Q: The target is Mu-like prophage FluMu protein gp41.

Target sequence: MDDQSNKQWDGLTISGELRIGVYYAGSLHKRFTLRMPVTGDLIAAQELHPNGPLQLVTVEVYRRQLLALGDIPPEHLTTDLLRSSLAEFDLGVIADADEELEKKLMPPSADSPTGGESSTD

Starting minibinder: RRLFAAFRDREERLRRLYRLIEALNERFQRIRRRYGEGHPGEPSFLAELRFARRAIRAIFRAFREVRARQ

A model of the two together, with the target as the first chain:
Amino acid sequence: MDDQSNKQWDGLTISGELRIGVYYAGSLHKRFTLRMPVTGDLIAAQELHPNGPLQLVTVEVYRRQLLALGDIPPEHLTTDLLRSSLAEFDLGVIADADEELEKKLMPPSADSPTGGESSTD
Amino acid sequence: RRLFAAFRDREERLRRLYRLIEALNERFQRIRRRYGEGHPGEPSFLAELRFARRAIRAIFRAFREVRARQ
């Protein structure tokens, strides 16, 4: 049974909803689940787009982090779909979710005993 | 009048954010040229990728905040 291939991300995800949504196969898809990014996501995105602007590299990282977007089949949830159909406003929604996920997983007080400045670990 | 002032303030903030994106992309292009033979796993280039990711994420988040305000 491989229906739970995303089980490794339990507790390492955040869910959210796009404002405008991505149009696919006649419907707008808004609900999404974003997993924690790993180092390989950055490397892979850079390798795929060695001359692309940061926005494209970032969309590629988000595409890799998206475990779900509405009912879009995972094999059709592609960077090209996001490039053509993800509104700029919704890119901000995903960015906010990504930052909230980072805060959820690595709260600042756990890393920095004082709130004033970064100090030694 | 409040709407008019709020609209103008929002446009100025958005314009500033687009300029930051341009500057960040120019910086990133310079870094890529420096490491340009495909060294994405090299520690100092990887650090630049992580910086760029967090920086542009902050800009995208700021776009959302500006557009959510009145």

All structures and outcomes here are computed predictions, not measurements.

The first round makes the binder swaps N25K and R50V. Asn25, in helix 1, touches target Pro53 and hydrogen-bonds to Gln55 and the Leu54 backbone; Arg50, in helix 2, rests on target Leu42. With only these differences, would predicted binding remain the same?

A: No, it would fall sharply, and no reliable bound arrangement emerges. Lysine may be too long to reproduce asparagine's hydrogen bonds, though either swap could be responsible.

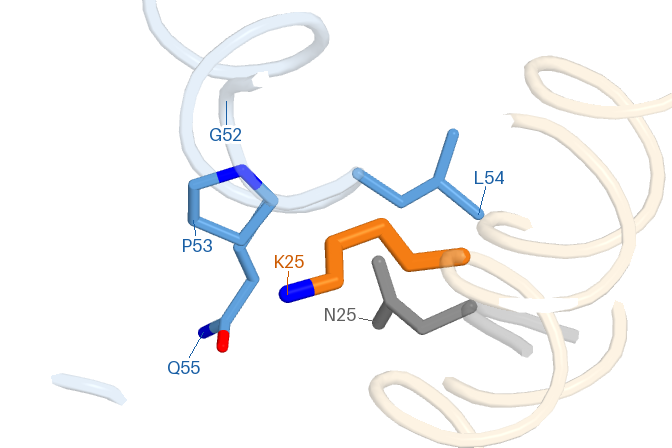
N25K beside target Pro53, Leu54 and Gln55, with the old side chain gray, the new one orange and target residues blue. In every panel, a dashed line is a polar contact in that particular model; the text goes by what most predictions agree on, which may be fewer bonds.

Q: Binder Leu24 touches target Leu54, while Arg57 lies against target Ala95 and Glu99 and forms salt bridges with Asp98 and Glu102. Is the target predicted to be bound less tightly after L24M and R57H?

A: Yes, far less tightly, and the binder cannot be placed with confidence. Histidine is shorter than arginine and mostly neutral, so it probably serves that acidic patch poorly.

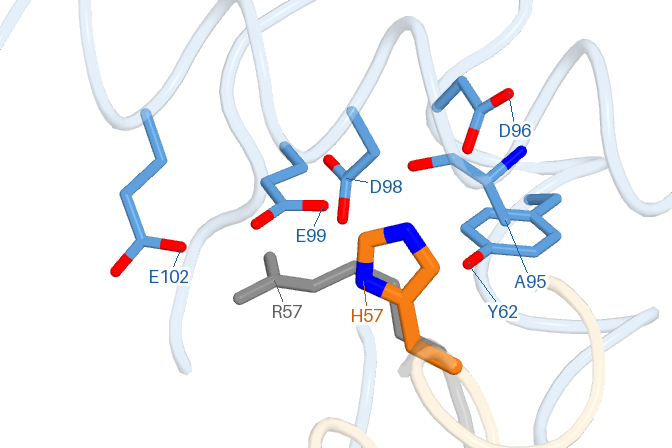
R57H near target Ala95, Asp98, Glu99 and Glu102.

Q: L24V changes the same neighbor of target Leu54, and F45I replaces a helix 2 ring lying against target Gln46. Is modelled binding diminished?

A: Yes, greatly, with no dependable complex, so the starting design stays. Both new side chains branch close to the backbone, which may weaken the helices as well as shorten their reach.

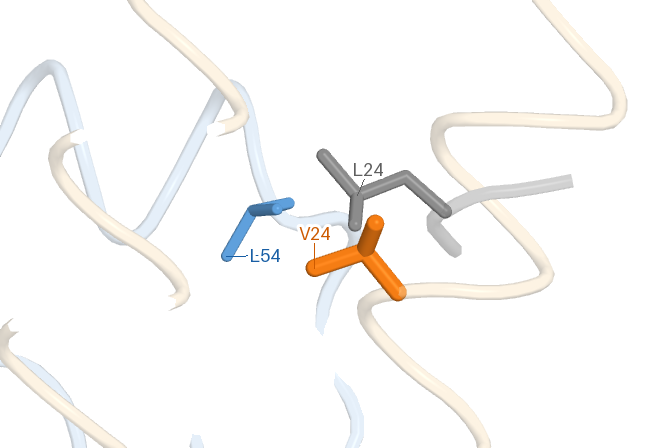
L24V beside target Leu54.

Q: In helix 2, Leu46 touches target Thr39, and Arg61 pairs with target Asp96 and Glu99 while sitting near Lys103. Should L46V with R61Q be considered a predicted downgrade?

A: No, an upgrade, and both swaps carry forward. Val46 touches target Thr39 and Ile43, while Gln61 meets target Ala95 and hydrogen-bonds to Asp96 and Glu99. Neutral glutamine plausibly satisfies those acids without repelling Lys103. Other contacts shift too, with binder Phe60 trading target Ala95 for Tyr62, so the cause is uncertain.

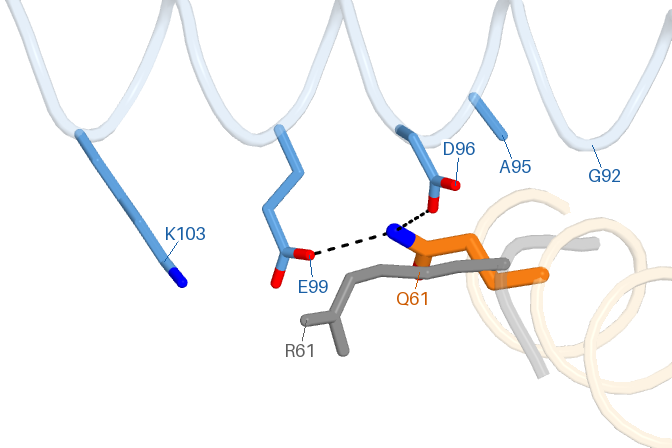
R61Q among target Ala95, Asp96, Glu99 and Lys103.

Q: Binder Arg54 forms a salt bridge with target Glu102, as Arg57 does with target Asp98 and Glu102. If R54K and R57Y were the only differences from the best design so far, would computed binding hold steady?

A: No, it would drop steeply, leaving the binder's position unresolved. Lysine keeps its predecessor's charge and tyrosine does not, making position 57 the likelier culprit.

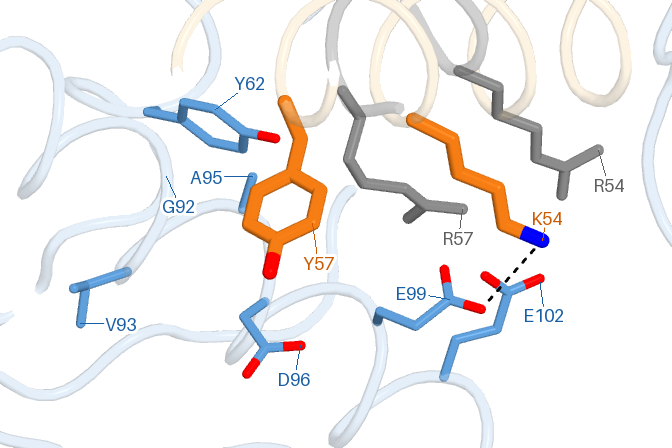
R57Y and R54K near target Ala95, Glu99 and Glu102.

Q: Late in helix 2, Arg64 lies over target Phe89, Gly92 and Val93 and pairs with Asp96; Arg67 pairs with target Glu88. Should we expect looser binding after R64K and R67K?

A: No, the prediction is tighter binding, and both are kept. The lysines preserve the salt bridges, and Lys67 also nestles against target Glu88, although binder Tyr18 and Phe63 lose their hold on it. Slimmer positive side chains may fit this surface more easily.

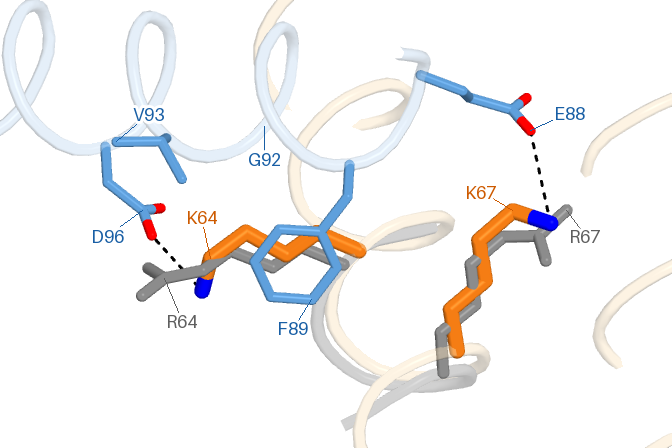
R64K and R67K with target Glu88, Phe89 and Asp96.

Q: Next come F28V, V46T, I56V and R57M. On the target, binder Phe28 touches Leu54; binder Val46 touches Thr39 and Ile43; binder Ile56 touches Leu54, Gln55 and Thr58; and binder Arg57 bridges Asp98 and Glu102. Is predicted binding diminished?

A: Yes, severely. Val28 still reaches target Leu54, but Thr46 only grazes the surface, Val56 retains just target Leu54, and Met57 touches target Asp98 without a salt bridge. Binder Glu65 also comes near the like-charged target Asp96. Thinner packing and poorer charge pairing probably add up.

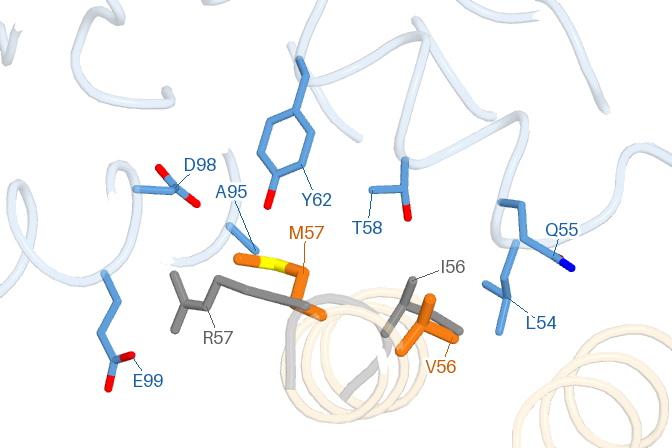
R57M and I56V near target Leu54, Thr58 and Asp98.

Q: Binder Leu49 sits against target Leu42 and Gln46, and Phe60 against target Gln55, Thr58, Tyr62 and Leu91. Does L49F with F60L count as a downgrade?

A: Yes, a large predicted one, without a trustworthy bound structure. A ring may crowd position 49, or leucine may underfill the space at 60.

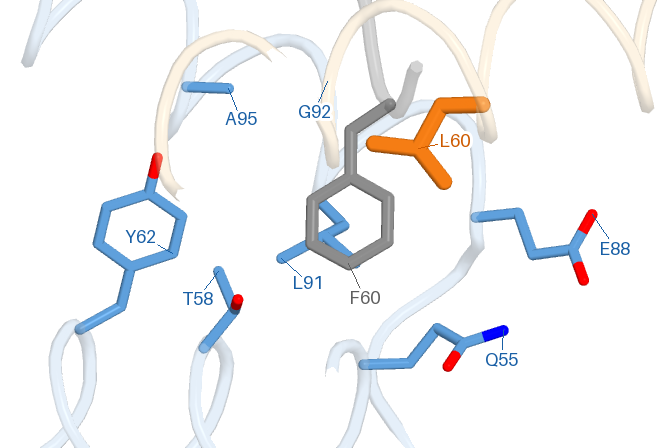
F60L among target Gln55, Thr58, Tyr62 and Leu91.

Q: N25L replaces the binder's hydrogen-bonding partner for target Leu54 and Gln55, and R57N its charged partner for Asp98 and Glu102. With just these swaps, would modelled binding stay the same?

A: No, it would decrease greatly, and no convincing placement appears. Leucine's side chain cannot hydrogen-bond and asparagine cannot form salt bridges, so each helix may lose a polar anchor.

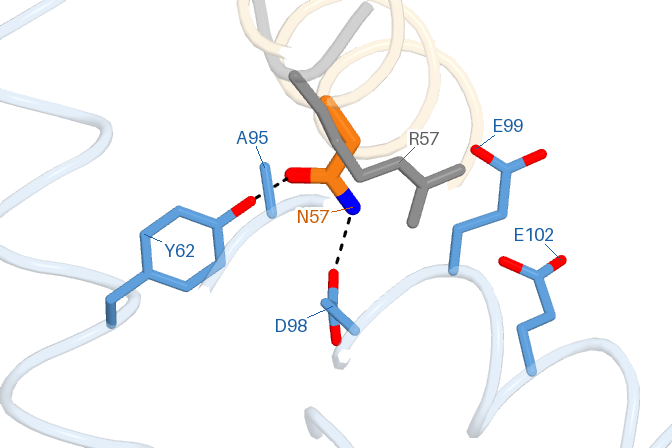
R57N near target Asp98, Glu99 and Glu102.

Q: Pro40, in the binder's loop, touches target Ile43, and Leu49 still meets target Leu42 and Gln46. Will the target be held less tightly after P40G and L49W?

A: Yes, much less tightly in the prediction, which settles on no clear complex. Glycine could loosen the loop, and tryptophan could be too bulky for leucine's place.

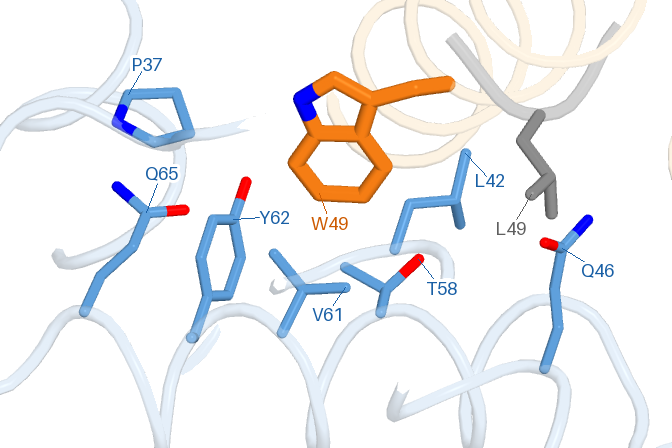
L49W near target Leu42, Gln46 and Val61.

Q: L49Y changes that same leucine, while K64R restores arginine where binder Lys64 meets target Phe89, Gly92, Val93 and Asp96. Is computed binding diminished?

A: Yes, substantially. Tyr49 touches target Leu42, Leu54 and Val57 but leaves Gln46; Arg64 keeps its salt bridge but leaves target Val93. These contacts hardly explain so large a drop. Since earlier designs accommodate Arg64, and every variant with a ring at 49 fares badly, tyrosine is the stronger suspect.

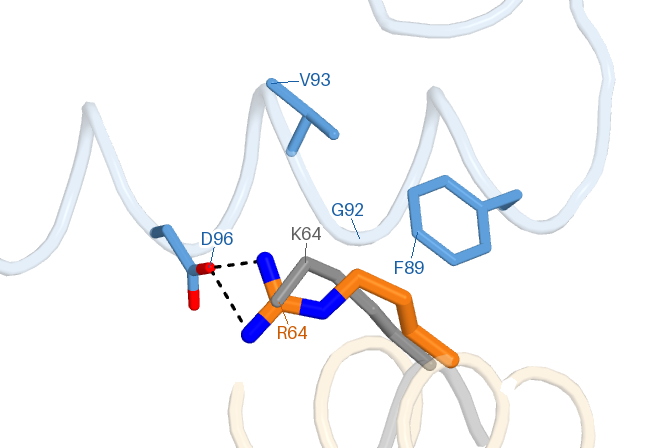
K64R with target Phe89, Gly92, Val93 and Asp96.

Q: In helix 1, Phe28 touches target Leu54, and Arg32 hydrogen-bonds to target Gln46 and the backbone of loop residues His49, Pro50 and Gly52. Is F28Y with R32Y a step down from the best design so far?

A: Yes, predicted binding is weaker. Tyr28 keeps target Leu54 and adds a hydrogen bond to Gln46, but Tyr32 merely brushes target Gln46 and Pro50. The new bond apparently cannot replace arginine's grip on the loop.

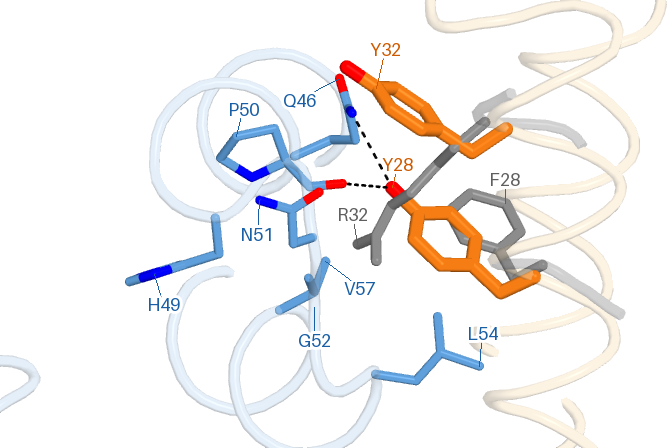
R32Y and F28Y near target Gln46, His49, Pro50, Gly52 and Leu54.

Q: Binder Ile56 contacts target Leu54, Gln55 and Thr58, while Phe63 just skims target Glu88. If only I56M and F63D changed, would binding be expected to stay level?

A: No, it is predicted to fall a long way. Met56 keeps the same partners, but Asp63 puts a negative charge beside target Glu88, and binder Leu49 loses target Gln46. Repulsion is a plausible cause, though methionine's flexibility may also cost something.

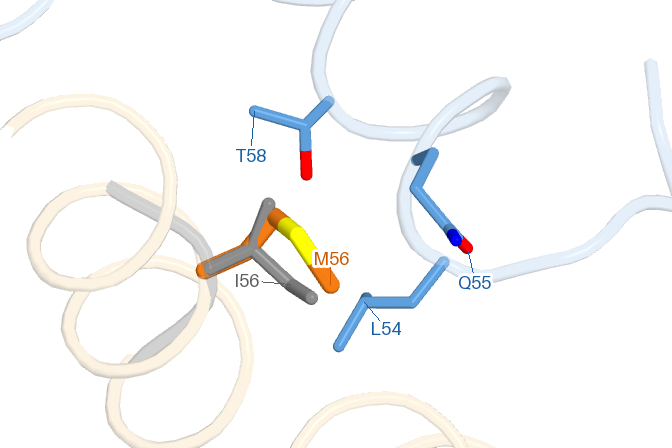
I56M beside target Leu54, Gln55 and Thr58.

Q: Now take P40L, R53V, R54L and F60W. Pro40 touches target Ile43; Arg53 touches target Leu42 and Val61 and bridges Asp98 and Glu102; Arg54 pairs with target Glu102; and Phe60 meets target Gln55, Thr58, Tyr62 and Leu91. Will modelled binding be looser?

A: No, it is predicted to be tighter, and all four carry forward. Trp60 keeps phenylalanine's partners and adds target Val59. Leu40 meets target Gln46, Val53 keeps target Leu42, and Leu54 has no consistent partner. Binder Tyr18, Ile21 and Lys67 pick up target Glu88, Gln55 and Phe89, respectively. Better packing may outweigh the lost salt bridges, especially as binder Arg57 still serves those acids, but no single swap can be credited.

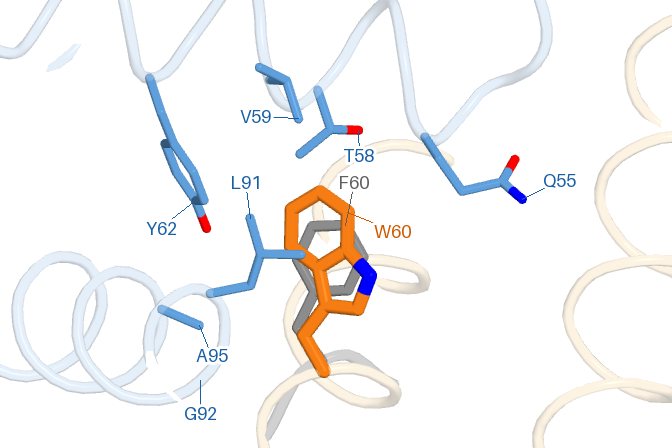
F60W among target Gln55, Thr58, Val59, Tyr62 and Leu91.

Q: V53I enlarges the binder residue on target Leu42, and W60Y changes the ring spanning target Gln55, Thr58, Val59, Tyr62 and Leu91. Should this be considered a downgrade?

A: No, it is essentially a lateral move in the prediction, so Val53 and Trp60 stay. Ile53 still touches target Leu42, and Tyr60 keeps target Thr58, Tyr62 and Leu91. Covering that core with an aromatic ring may be enough.

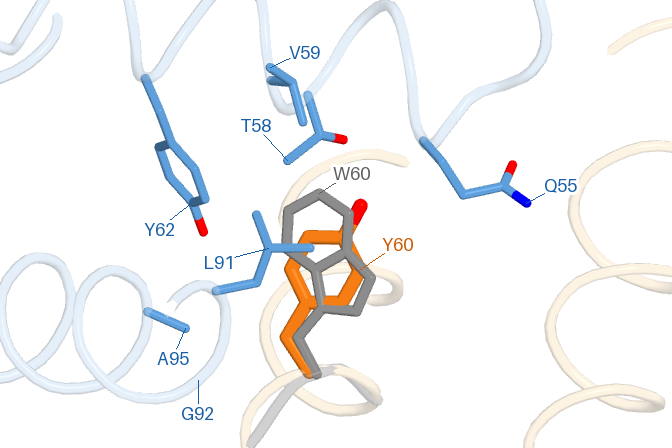
W60Y with target Thr58, Val59, Tyr62 and Leu91.

Q: Consider R32L, L49E, K64W and A68L. Binder Arg32 hydrogen-bonds to the target's loop, Leu49 touches target Leu42 and Gln46, Lys64 pairs with target Asp96, and Ala68 touches target Phe89. Is predicted binding diminished?

A: Yes, drastically, and the binder has no reliable placement. Likely reasons include removing the loop's hydrogen-bond donor, giving up a salt bridge and setting a charge against the nonpolar target Leu42.

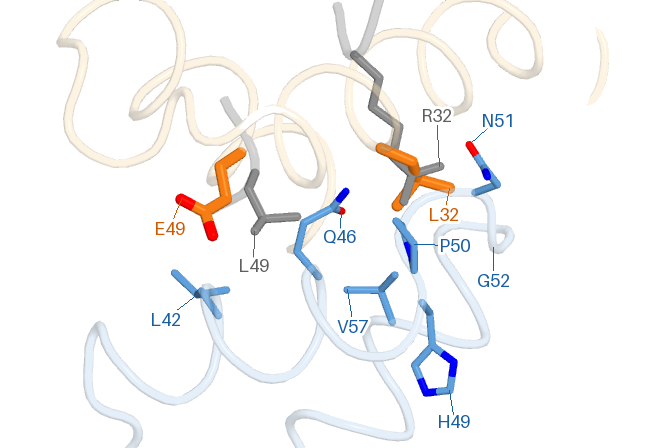
R32L and L49E, laid onto the earlier design's pose, near target Leu42, Gln46, His49 and Pro50.

Q: Which design is best overall?

A: The one carrying P40L, L46V, R53V, R54L, F60W, R61Q, R64K and R67K. It is predicted to bind far better than the start, with a confidently modelled interface.

Final sequence: RRLFAAFRDREERLRRLYRLIEALNERFQRIRRRYGEGHLGEPSFVAELRFAVLAIRAIWQAFKEVKARQ

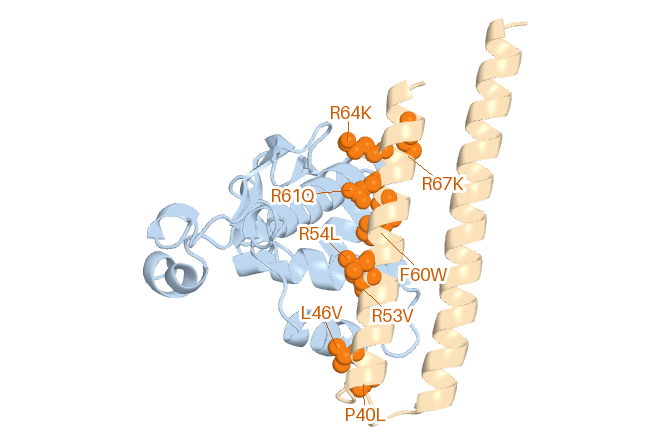
The final complex, with the target pale blue, the binder pale orange and side chains that differ from the start as orange spheres.

Q: What does this target want from a binder?

A: Swaps always come in groups here, so individual preferences are inferences. The predictions favor a nonpolar center: binder Phe28 and Ile56 on target Leu54, moderately sized aliphatic residues at 49 and 53 on target Leu42, and an aromatic ring at 60 against target Thr58, Tyr62 and Leu91. Beside it, they favor binder Asn25 and Arg32 hydrogen-bonding to the target's backbone.

Along the target's acidic helix, they favor binder Arg57 facing Asp98 and Glu102, binder lysines at 64 and 67 facing Asp96 and Glu88, and a neutral polar residue at 61, near target Lys103. Binder positions 53 and 54 can do without their charge. The predictions disfavor variants that replace Asn25, Arg32 or Arg57, put a ring or an acid at 49, or bring a negative charge beside target Glu88.